# Editing an antibody Fv against an Endozoicomonas four-helix bundle protein

The target was a four-helix bundle protein from Endozoicomonas.

Target sequence: MSNYKDLLVWQMSIELVKDIYRLIPKLPDSERYNLSDQMKRSAVSVPSNIAECAGRGSNKDYLRFLYIARGSLRELETQLIIIGELEFYKPVALLEKVNTLSKMLAGLVNAIKYAA

Starting Fv, numbered sequentially along each chain: VH: DVQLQESGPSLVKPSQTLSLTCSVTGDSITNLYWSWIRKFPGNRLEYMGYVSSSGSTYYNPSLKSRISITRDTSKNQYYLDLNSVTTEDTATYYCANLQDGYWGQGTLVTVSA VL: DIVLTQSPATLSVTPGNSVSLSCRASQSVDRFLHWYQQKSHESPRLLIKYASELASGIPSRFSGSGSGTDFTLSINSVETEDFGMYFCQQNWKILSTFGGGTKLEIK

Computed backbone of the complex, before any changes:
């Protein structure tokens, strides 16, 4: 896993960060600081932790960072659901992107767990 | 439903640029990844590259700096330019959205003197 | 590059019988292996996505299984319309790759 930039999951996670940063100005001003900060942190954490995997020498450490990435993605998913429920933005396209990333992260976790 | 249609010349001379257009209906090209794929004589498929929802591109390293994929969001079209073609670039070219499995009909481009 | 090796290259079958087609990846692609059908002079048609998920509008006689490196497309009770080429495709990495294909033909 030394070249994480070759993984589609990493590339798609970068695109998700771009999408989140483009979403922020569309939220009500009163929610920009709280919800925006949380969403930015969650979004950036995904590719950051995938990249940390590449810097590690063991599968155990690699899995630890993948679990952090997965948790961050679940957190972002919840935040997107919240903005939809509050009617601040309709997040359907972003939620589909998050779902695809979730499947890819699960695949990466499984590949590491069951690599002999 | 999403539909993709390739258009462009069917014959290109060696050393020229192969230019194709993909017209997309039923979805915005700002929503997904939009790809070019080619099928050589003998049925080998080669992934050429994509343009992403944000307009970022990826190109197959085997095509190096010969390939350019661009888009025009106002026309809902994206484009392939392949420079300095040779007879080895003769293939059927497809535009596609691989995430959902939508492909155009394909267009045969022959590179011949 | 992730190499996808399909076998057999050609598979002859009498309609009504069942068949299985193999795709083996040179490294794990988890479940990011998809199956296409392509008939002469047609575009590829997505049959199975994510190893086992039936694509919309595809008859239930098609099924997929496997994960990691070994994948199987199964066709239960082949019909005359099923003859043609079958390709596997991975999009686990940015550089997507395709198998060489299996030709399904009438016996």
């Amino acid at each position: 896993m030394s070249n994480y930039k070759d993984l589609l999951v990493w590339q798609m996670s970068i695109e998700l960060v771009k999408d989140i940063y483009r979403l922020i100005p569309k939220l009500p001003d009163s929610e920009r600081y709280n919800l925006s900060d949380q969403m930015k942190r969650s979004a950036v954490s995904v590719p950051s932790n995938i990249a940390e995997c590449a810097g590690r020498g063991s599968n155990k450490d690699y899995l630890r960072f993948l679990y952090i990435a997965r948790g961050s993605l679940r957190e972002l998913e919840t935040q997107l659901i919240i903005i939809g429920e509050l009617e601040f933005y309709k997040p359907v396209a972003l939620l589909e992107k998050v779902n695809t990333l979730s499947k890819m992260l699960a695949g990466l976790v499984n590949a590491i767990k069951y690599a002999a | 439903d999403v539909q993709l249609q390739e258009s462009g010349p069917s014959l290109v001379k060696p050393s020229q640029t192969l230019s194709l257009t993909c017209s997309v209906t039923g979805d915005s090209i700002t929503n997904l990844y939009w790809s070019w794929i080619r099928k050589f004589p003998g049925n080998r498929l080669e992934y050429m590259g994509y343009v992403s929802s944000s307009g970022s591109t990826y190109y197959n390293p085997s095509l190096k700096s010969r390939i350019s994929i661009t888009r025009d969001t106002s026309k809902n079209q994206y484009y392939l330019d392949l420079n300095s073609v040779t007879t080895e670039d003769t293939a059927t070219y497809y535009c596609a959205n691989l995430q959902d499995g939508y492909w155009g009909q394909g267009t045969l481009v022959t590179v011949s003197a | 590059d992730i190499v996808l090796t399909q076998s057999p290259a050609t598979l002859s079958v009498t309609p009504g019988n069942s068949v299985s087609l193999s795709c083996r990846a040179s490294q794990s692609v988890d479940r990011f292996l998809h199956w296409y059908q392509q008939k002469s002079h047609e575009s590829p048609r997505l049959l199975i996505k994510y190893a086992s998920e039936l694509a919309s509008g595809i008859p239930s006689r098609f099924s997929g299984s496997g994960s990691g490196t070994d994948f199987t497309l199964s066709i239960n009770s082949v019909e005359t319309e099923d003859f043609g080429m079958y390709f596997c495709q991975q999009n686990w990495k940015i550089l997507s790759t395709f198998g060489g294909g299996t030709k399904l033909e009438i016996k």

All structures and outcomes below reflect a computed view of the interface, and none was measured in a lab.

## Heavy S52D and light N91Y

In the starting design, which served as the first reference, heavy S52 in CDR-H2 hydrogen-bonded to target E15, and light N91 in CDR-L3 rested against target L8. Bearing heavy S52D and light N91Y, the binder was predicted to bind the target less strongly, and both edits were dropped.

The variant could not be placed reliably on the target. Aspartate may have repelled target E15, or tyrosine may have crowded target L8, but the two effects could not be separated.

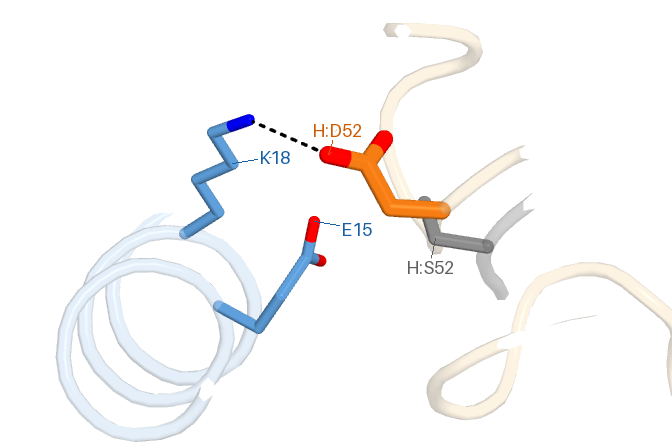
Heavy S52D beside target E15 and K18, with the old side chain in gray, the new one in orange and target residues in blue. Dashes in these pictures mark polar contacts in a single prediction; only those that persist from model to model count as bonds in the text.

## Heavy S54A

Heavy S54, also in CDR-H2, made another hydrogen bond to target E15. With heavy S54A, the modelled association with the target seemed to hold, and the reference stayed as it was.

Alanine only grazed target E15, D19 and R22. This hydroxyl appeared dispensable, perhaps because neighboring serines could still satisfy the glutamate.

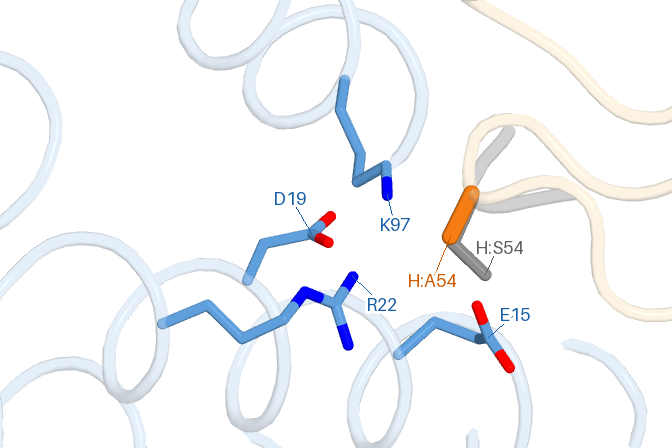
Heavy S54A near target E15, D19, R22 and K97, with the old binder laid onto the new pose.

## Heavy S52D and light F32E

Acidic side chains replaced heavy S52, a hydrogen-bond partner of target E15, and light F32, which lay against target K103 and M104 from CDR-L1. The variant with heavy S52D and light F32E was expected to bind less avidly than the reference and was set aside.

No dependable pose emerged. Both variants containing heavy S52D had fared poorly, which fitted repulsion from target E15, although neither tested that edit alone.

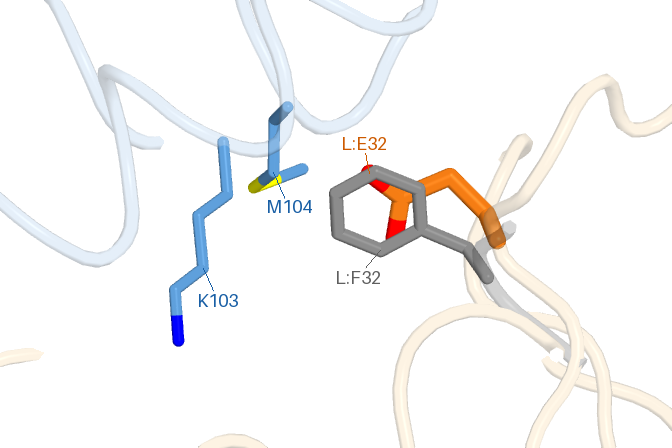
Light F32E beside target K103 and M104.

## Light F32G

This edit removed the ring that light F32 laid against target K103 and M104. Bearing light F32G, the binder was predicted to bind with about unchanged strength, and the reference kept its phenylalanine.

Glycine made no lasting contact. Elsewhere, heavy N31 met target A93, light D30 reached target L108, and heavy D27 came near the like-charged target E96. The new packing may have offset the missing ring, or the ring may have contributed little.

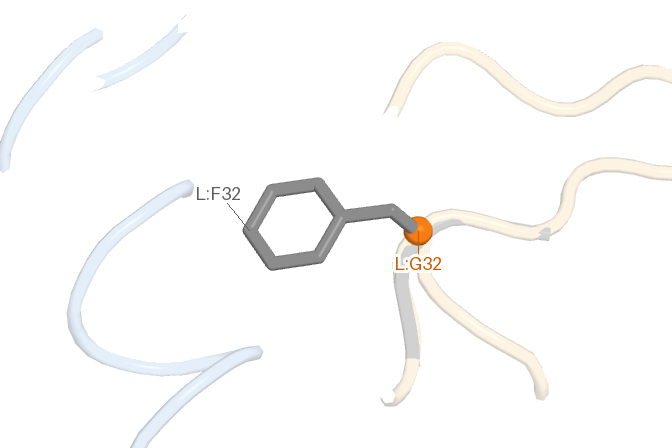
Light F32G, with the old binder laid onto the new pose and no target residue close enough to draw.

## Heavy S53V

Heavy S53 in CDR-H2 made only glancing contact with target E15, D19 and K97. With heavy S53V, the computed association seemed to deteriorate, so serine stayed.

The pose was too uncertain to assign contacts. A branched, nonpolar side chain plausibly suited these charged surroundings poorly, since it took more room and could offer no hydrogen bond.

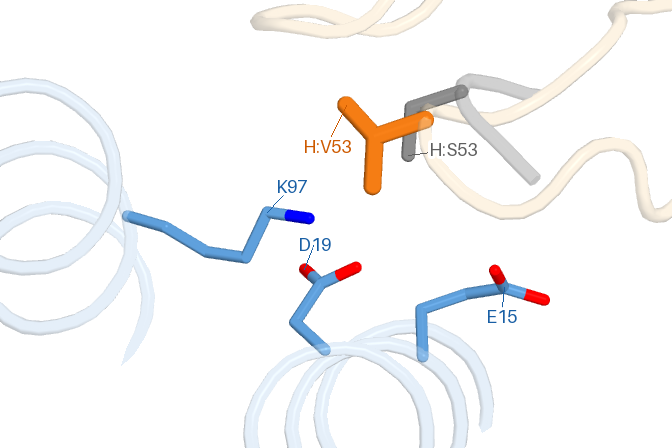
Heavy S53V among target E15, D19 and K97.

## Heavy S53R and S56R

Arginines replaced heavy S53, which skirted target E15, D19 and K97, and heavy S56, which hydrogen-bonded to target K18. The heavy S53R and S56R variant was expected to bind less avidly than the reference and was not carried forward.

It found no convincing placement. Although arginine can pair with acidic residues, this patch also held lysines, and the long cationic side chains may have been repelled or simply too large.

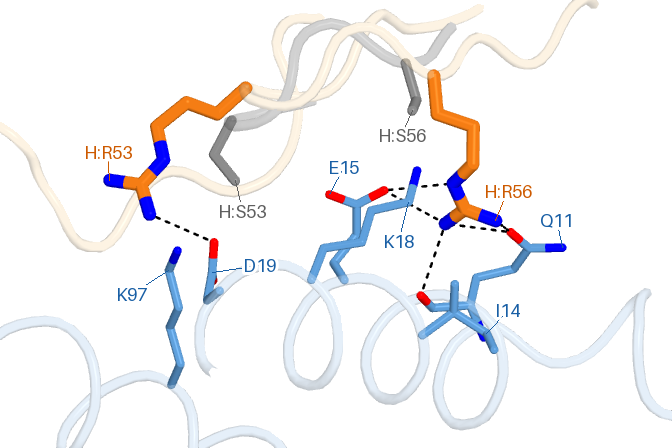
Heavy S53R and S56R with target Q11, I14, E15, K18, D19 and K97.

## Heavy Q99E

Heavy Q99 in CDR-H3 had no consistent contact with the target. Bearing heavy Q99E, the binder was predicted to bind more strongly, and this variant became the reference.

Glutamate had no consistent partner either, so the contacts did not explain the gain. Because the edit added a negative charge with little change in shape, a longer-range electrostatic effect was one possibility.

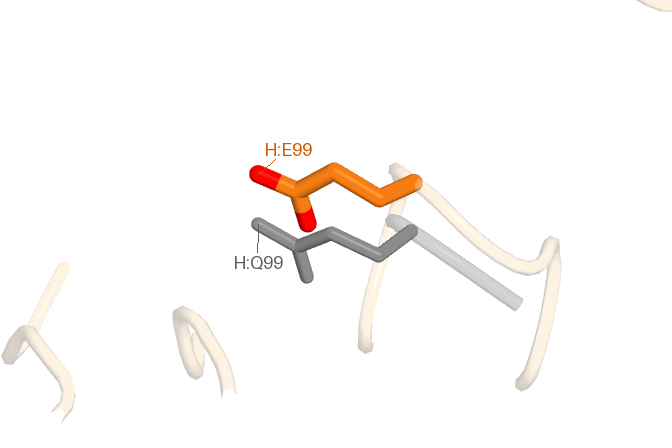
Heavy Q99E, with no target residue near enough to draw.

## Heavy Y33S

In the new reference, heavy Y33 in CDR-H1 leaned on target M12 and E15. With heavy Y33S, the modelled association seemed to hold, and the edit was not adopted.

Serine did not steadily reach the target, and heavy S53 lost a hydrogen bond it had been making to target E15. The tyrosine may have brought little net benefit, with its packing offset by the cost of accommodating its hydroxyl.

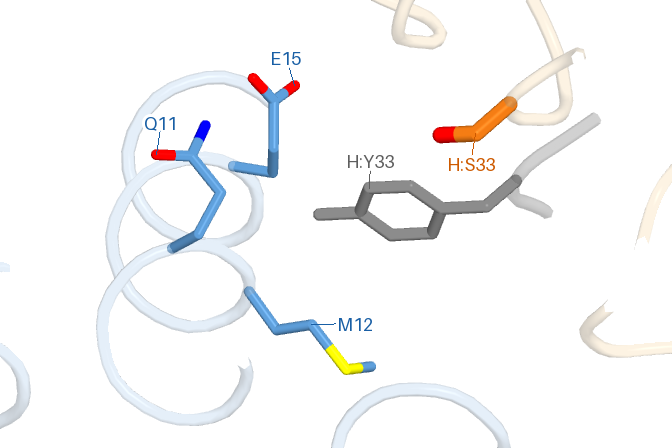
Heavy Y33S beside target Q11, M12 and E15.

## Heavy S54Y and light W92M

Heavy S54 hydrogen-bonded to target E15 through both backbone and side chain, and touched target K18. Light W92 in CDR-L3 lay against target L7, G107, L108 and A111 and shared a backbone hydrogen bond with target L8. The variant with heavy S54Y and light W92M was expected to bind less avidly than the reference and was discarded.

Heavy Y54 contacted target K18, D19 and R22, hydrogen-bonding to D19 and R22, while heavy S52 lost its packing against target E15. Light M92 kept only the backbone bond. Lost aromatic packing may have outweighed the new polar contacts, though either edit could have been responsible.

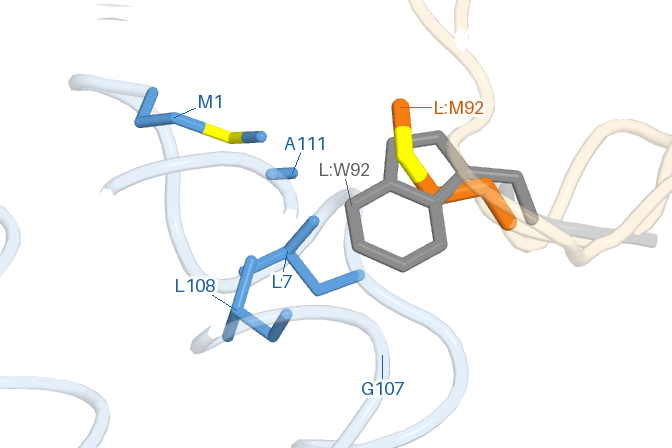
Light W92M with target M1, L7, G107, L108 and A111.

## Light D30K and N91D

Light D30 in CDR-L1 sat against target G107, and light N91 against target L8. Bearing light D30K and N91D, the binder was predicted to bind far less strongly, and neither edit was kept.

No trustworthy pose was available to inspect. Burying a carboxylate against target L8 would probably be costly, and lysine may have fitted poorly against the helix at target G107. Their shares of the loss remained unknown.

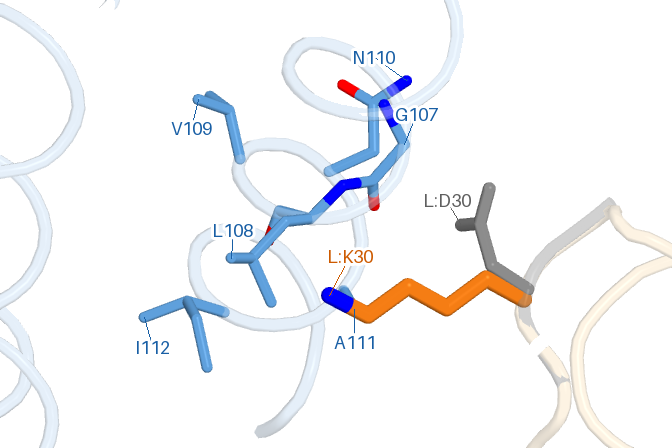
Light D30K near target G107 through I112, with the variant laid onto the earlier design's pose.

## Heavy Y33F and light W92Y

Heavy Y33 covered target M12 and E15, while light W92 contacted target L7, G107, L108 and A111 and bonded to the backbone of target L8. With heavy Y33F and light W92Y, the computed association seemed to improve, and both edits entered the reference.

Heavy F33 reached target L8 and Q11 as well as M12 and E15. Light Y92 retained target L7, L108 and the backbone bond. Heavy E99 now touched target M12, light D30 shifted from target G107 to L108 and A111, and heavy S53 lost a hydrogen bond to target K97. The trimmer rings may have allowed closer seating on this largely hydrophobic surface, but neither edit could be credited alone.

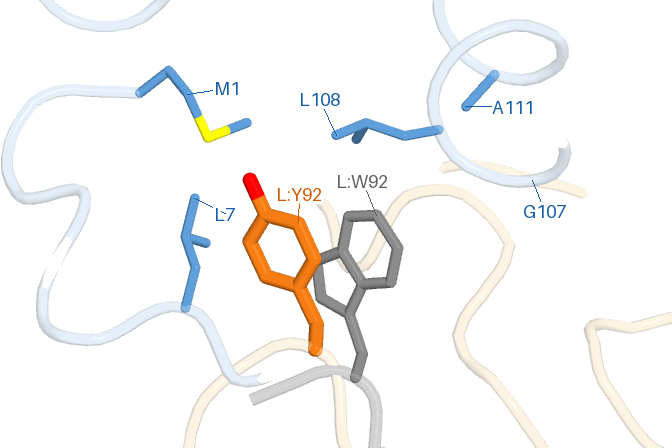
Light W92Y with target M1, L7, G107, L108 and A111.

## Light Y50D and I94Y

Light Y50 in CDR-L2 lay over target K103 and M104. Light I94 in CDR-L3 touched target D6, L8 and Q11 and shared a backbone hydrogen bond with D6. The light Y50D and I94Y variant was expected to bind far less avidly than the reference and was dropped.

Its position on the target was unresolved. Aspartate may have removed useful cover from target M104, and a rigid ring at light 94 may have disturbed the backbone pairing.

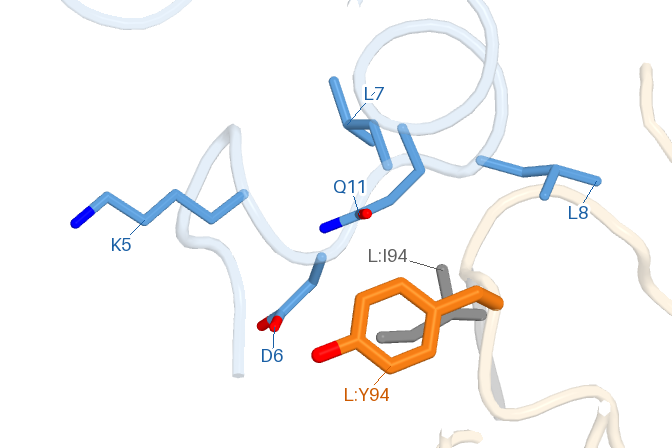
Light I94Y beside target K5, D6, L7, L8 and Q11.

## Light D30E

This edit lengthened light D30, which now rested against target L108 and A111, while keeping its charge. Bearing light D30E, the binder was predicted to bind with much the same strength, leaving the reference unchanged.

Glutamate touched the same residues, although light R31 lost contact with target G107. Exchanging one acid for another probably changed little beside this nonpolar patch.

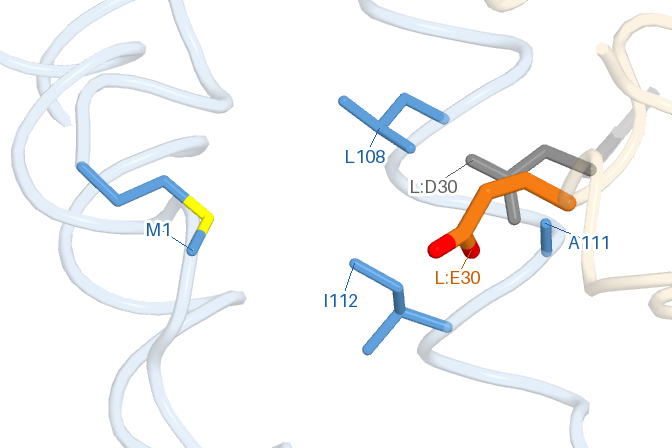
Light D30E with target M1, L108, A111 and I112.

## Light F32N

In this reference, light F32 contacted target M104 and L108. With light F32N, the modelled association seemed to hold, and phenylalanine was retained.

Asparagine merely brushed target M104. Together with the glycine variant, this suggested that the ring at light 32 contributed less than its contacts implied.

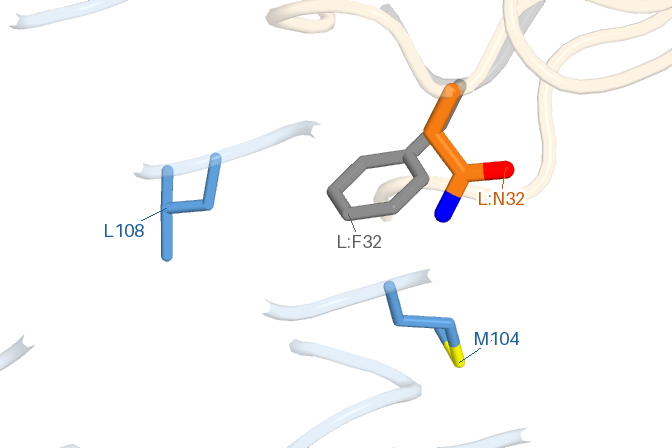
Light F32N beside target M104 and L108.

## Heavy S53H

Heavy S53 hydrogen-bonded to target E15 in the reference. The heavy S53H variant was expected to bind less avidly and was not kept.

Histidine instead hydrogen-bonded to target D19 and K97 and lay against the lysine. Heavy S56 gained a bond to target E15, but heavy S54 lost its backbone bond to E15 and its bond to target K18. Light R31 moved from target G107 to A111. As may have happened with valine and arginine, a larger residue seemed to upset the fit of CDR-H2.

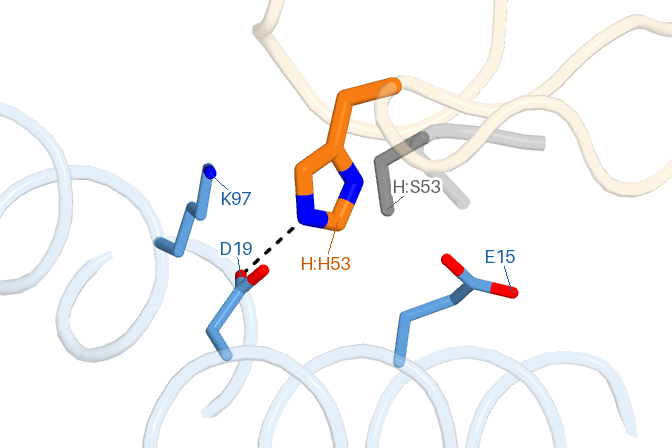
Heavy S53H among target E15, D19 and K97.

## Light F32W

This edit enlarged the ring that light F32 placed against target M104 and L108. Bearing light F32W, the binder was predicted to bind less strongly, so the reference stood.

Tryptophan kept those contacts and added target V9, but light D30 lost target L108 and light R31 lost target G107. The extra bulk may have pushed the rest of CDR-L1 away, which would explain why this position tolerated shrinking better than growth.

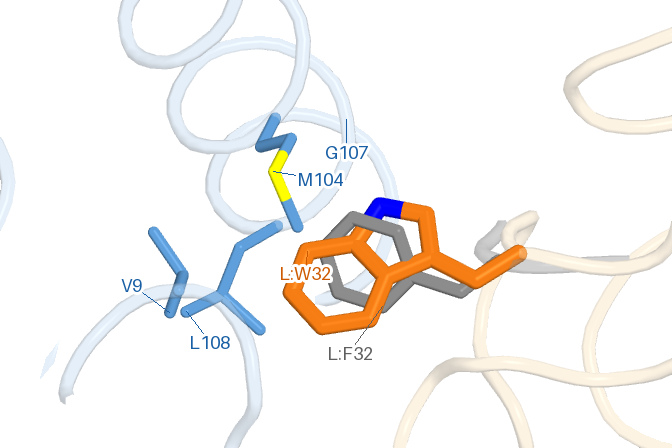
Light F32W with target V9, M104, G107 and L108.

## Light D30A

Light D30 held an acidic side chain against target L108 and A111. With light D30A, the computed association seemed to improve, and the variant became the reference.

Alanine made only faint contact with target G107, L108 and A111. The gain probably came from no longer having to strip water from a charge beside a nonpolar surface. That reading fitted the neutral glutamate edit and was compatible with the loss in the lysine-containing pair.

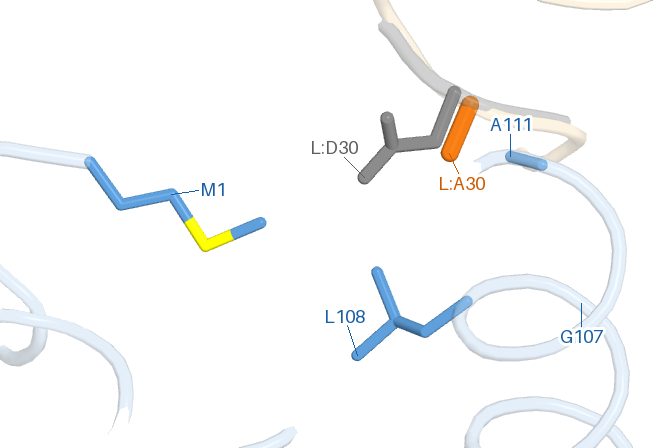
Light D30A with target M1, G107, L108 and A111.

## Heavy L32K and light I94R

Heavy L32 in CDR-H1 scarcely reached target K97. Light I94 contacted target D6, L8 and Q11, with a backbone hydrogen bond to D6. The variant with heavy L32K and light I94R was expected to bind more avidly than the reference, and both edits were kept.

Heavy K32 formed a salt bridge with target E96. Light R94 gave up target L8 but preserved the other contacts, adding a salt bridge to target D6 and a hydrogen bond to the backbone of target K5. Charge pairing likely helped, though neither edit was tested alone.

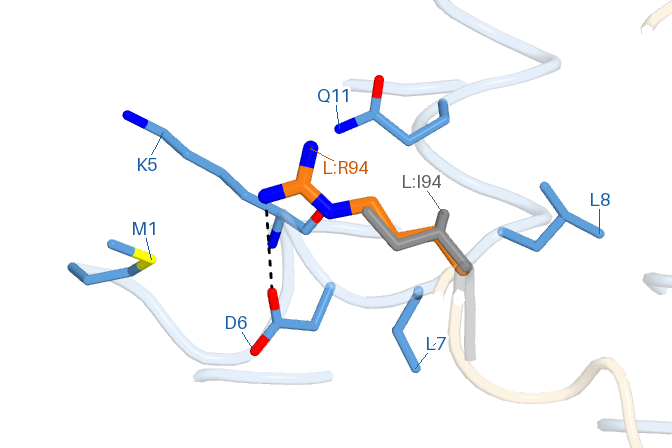
Light I94R with target M1, K5, D6, L7, L8 and Q11.

## Heavy L32K, Y33F and Q99E with light D30A, W92Y and I94R

The best design overall carried these six edits and was predicted, in a well-defined pose, to bind far more strongly than the starting Fv.

Final sequence: VH: DVQLQESGPSLVKPSQTLSLTCSVTGDSITNKFWSWIRKFPGNRLEYMGYVSSSGSTYYNPSLKSRISITRDTSKNQYYLDLNSVTTEDTATYYCANLEDGYWGQGTLVTVSA VL: DIVLTQSPATLSVTPGNSVSLSCRASQSVARFLHWYQQKSHESPRLLIKYASELASGIPSRFSGSGSGTDFTLSINSVETEDFGMYFCQQNYKRLSTFGGGTKLEIK

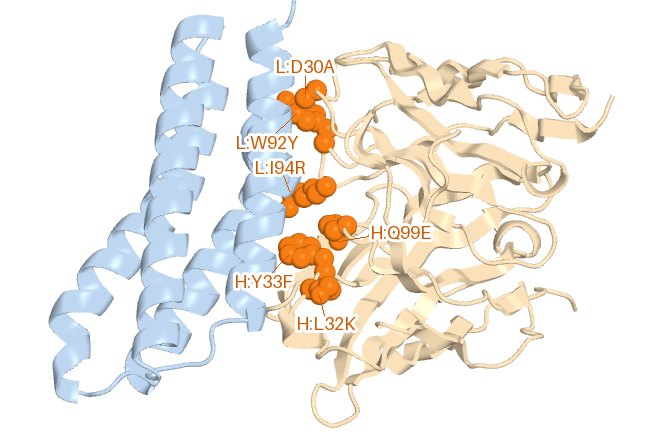
The whole final complex, with the target in pale blue, the binder in pale orange and side chains that differ from the start as orange spheres.

## What the predictions favored

The predictions favored moderately sized aromatics over the target's hydrophobic surface: heavy F33 on target L8 and M12, light Y92 on target L7 and L108, and light Y50 on target K103 and M104. CDR-L3 also paired its backbone with target D6 and L8, with neutral light N91 against L8. Around target E15 and K18, small hydrogen-bonding serines suited heavy 52, 53, 54 and 56, although heavy 54 tolerated alanine.

Charges were generally favored where they had partners: heavy K32 with target E96, light R94 with target D6, and the unedited light E53 with target K103. Glutamate was preferred at heavy 99 for no clear structural reason, and light 30 did best as a small, uncharged alanine.

The clearest things to avoid were larger residues at heavy 53, tryptophan at light 32 and charge at light 30. Evidence from paired edits also weighed against aspartate at heavy 52 or light 50, aspartate or tyrosine at light 91, methionine at light 92, tyrosine at heavy 54 or light 94, and arginine at heavy 56.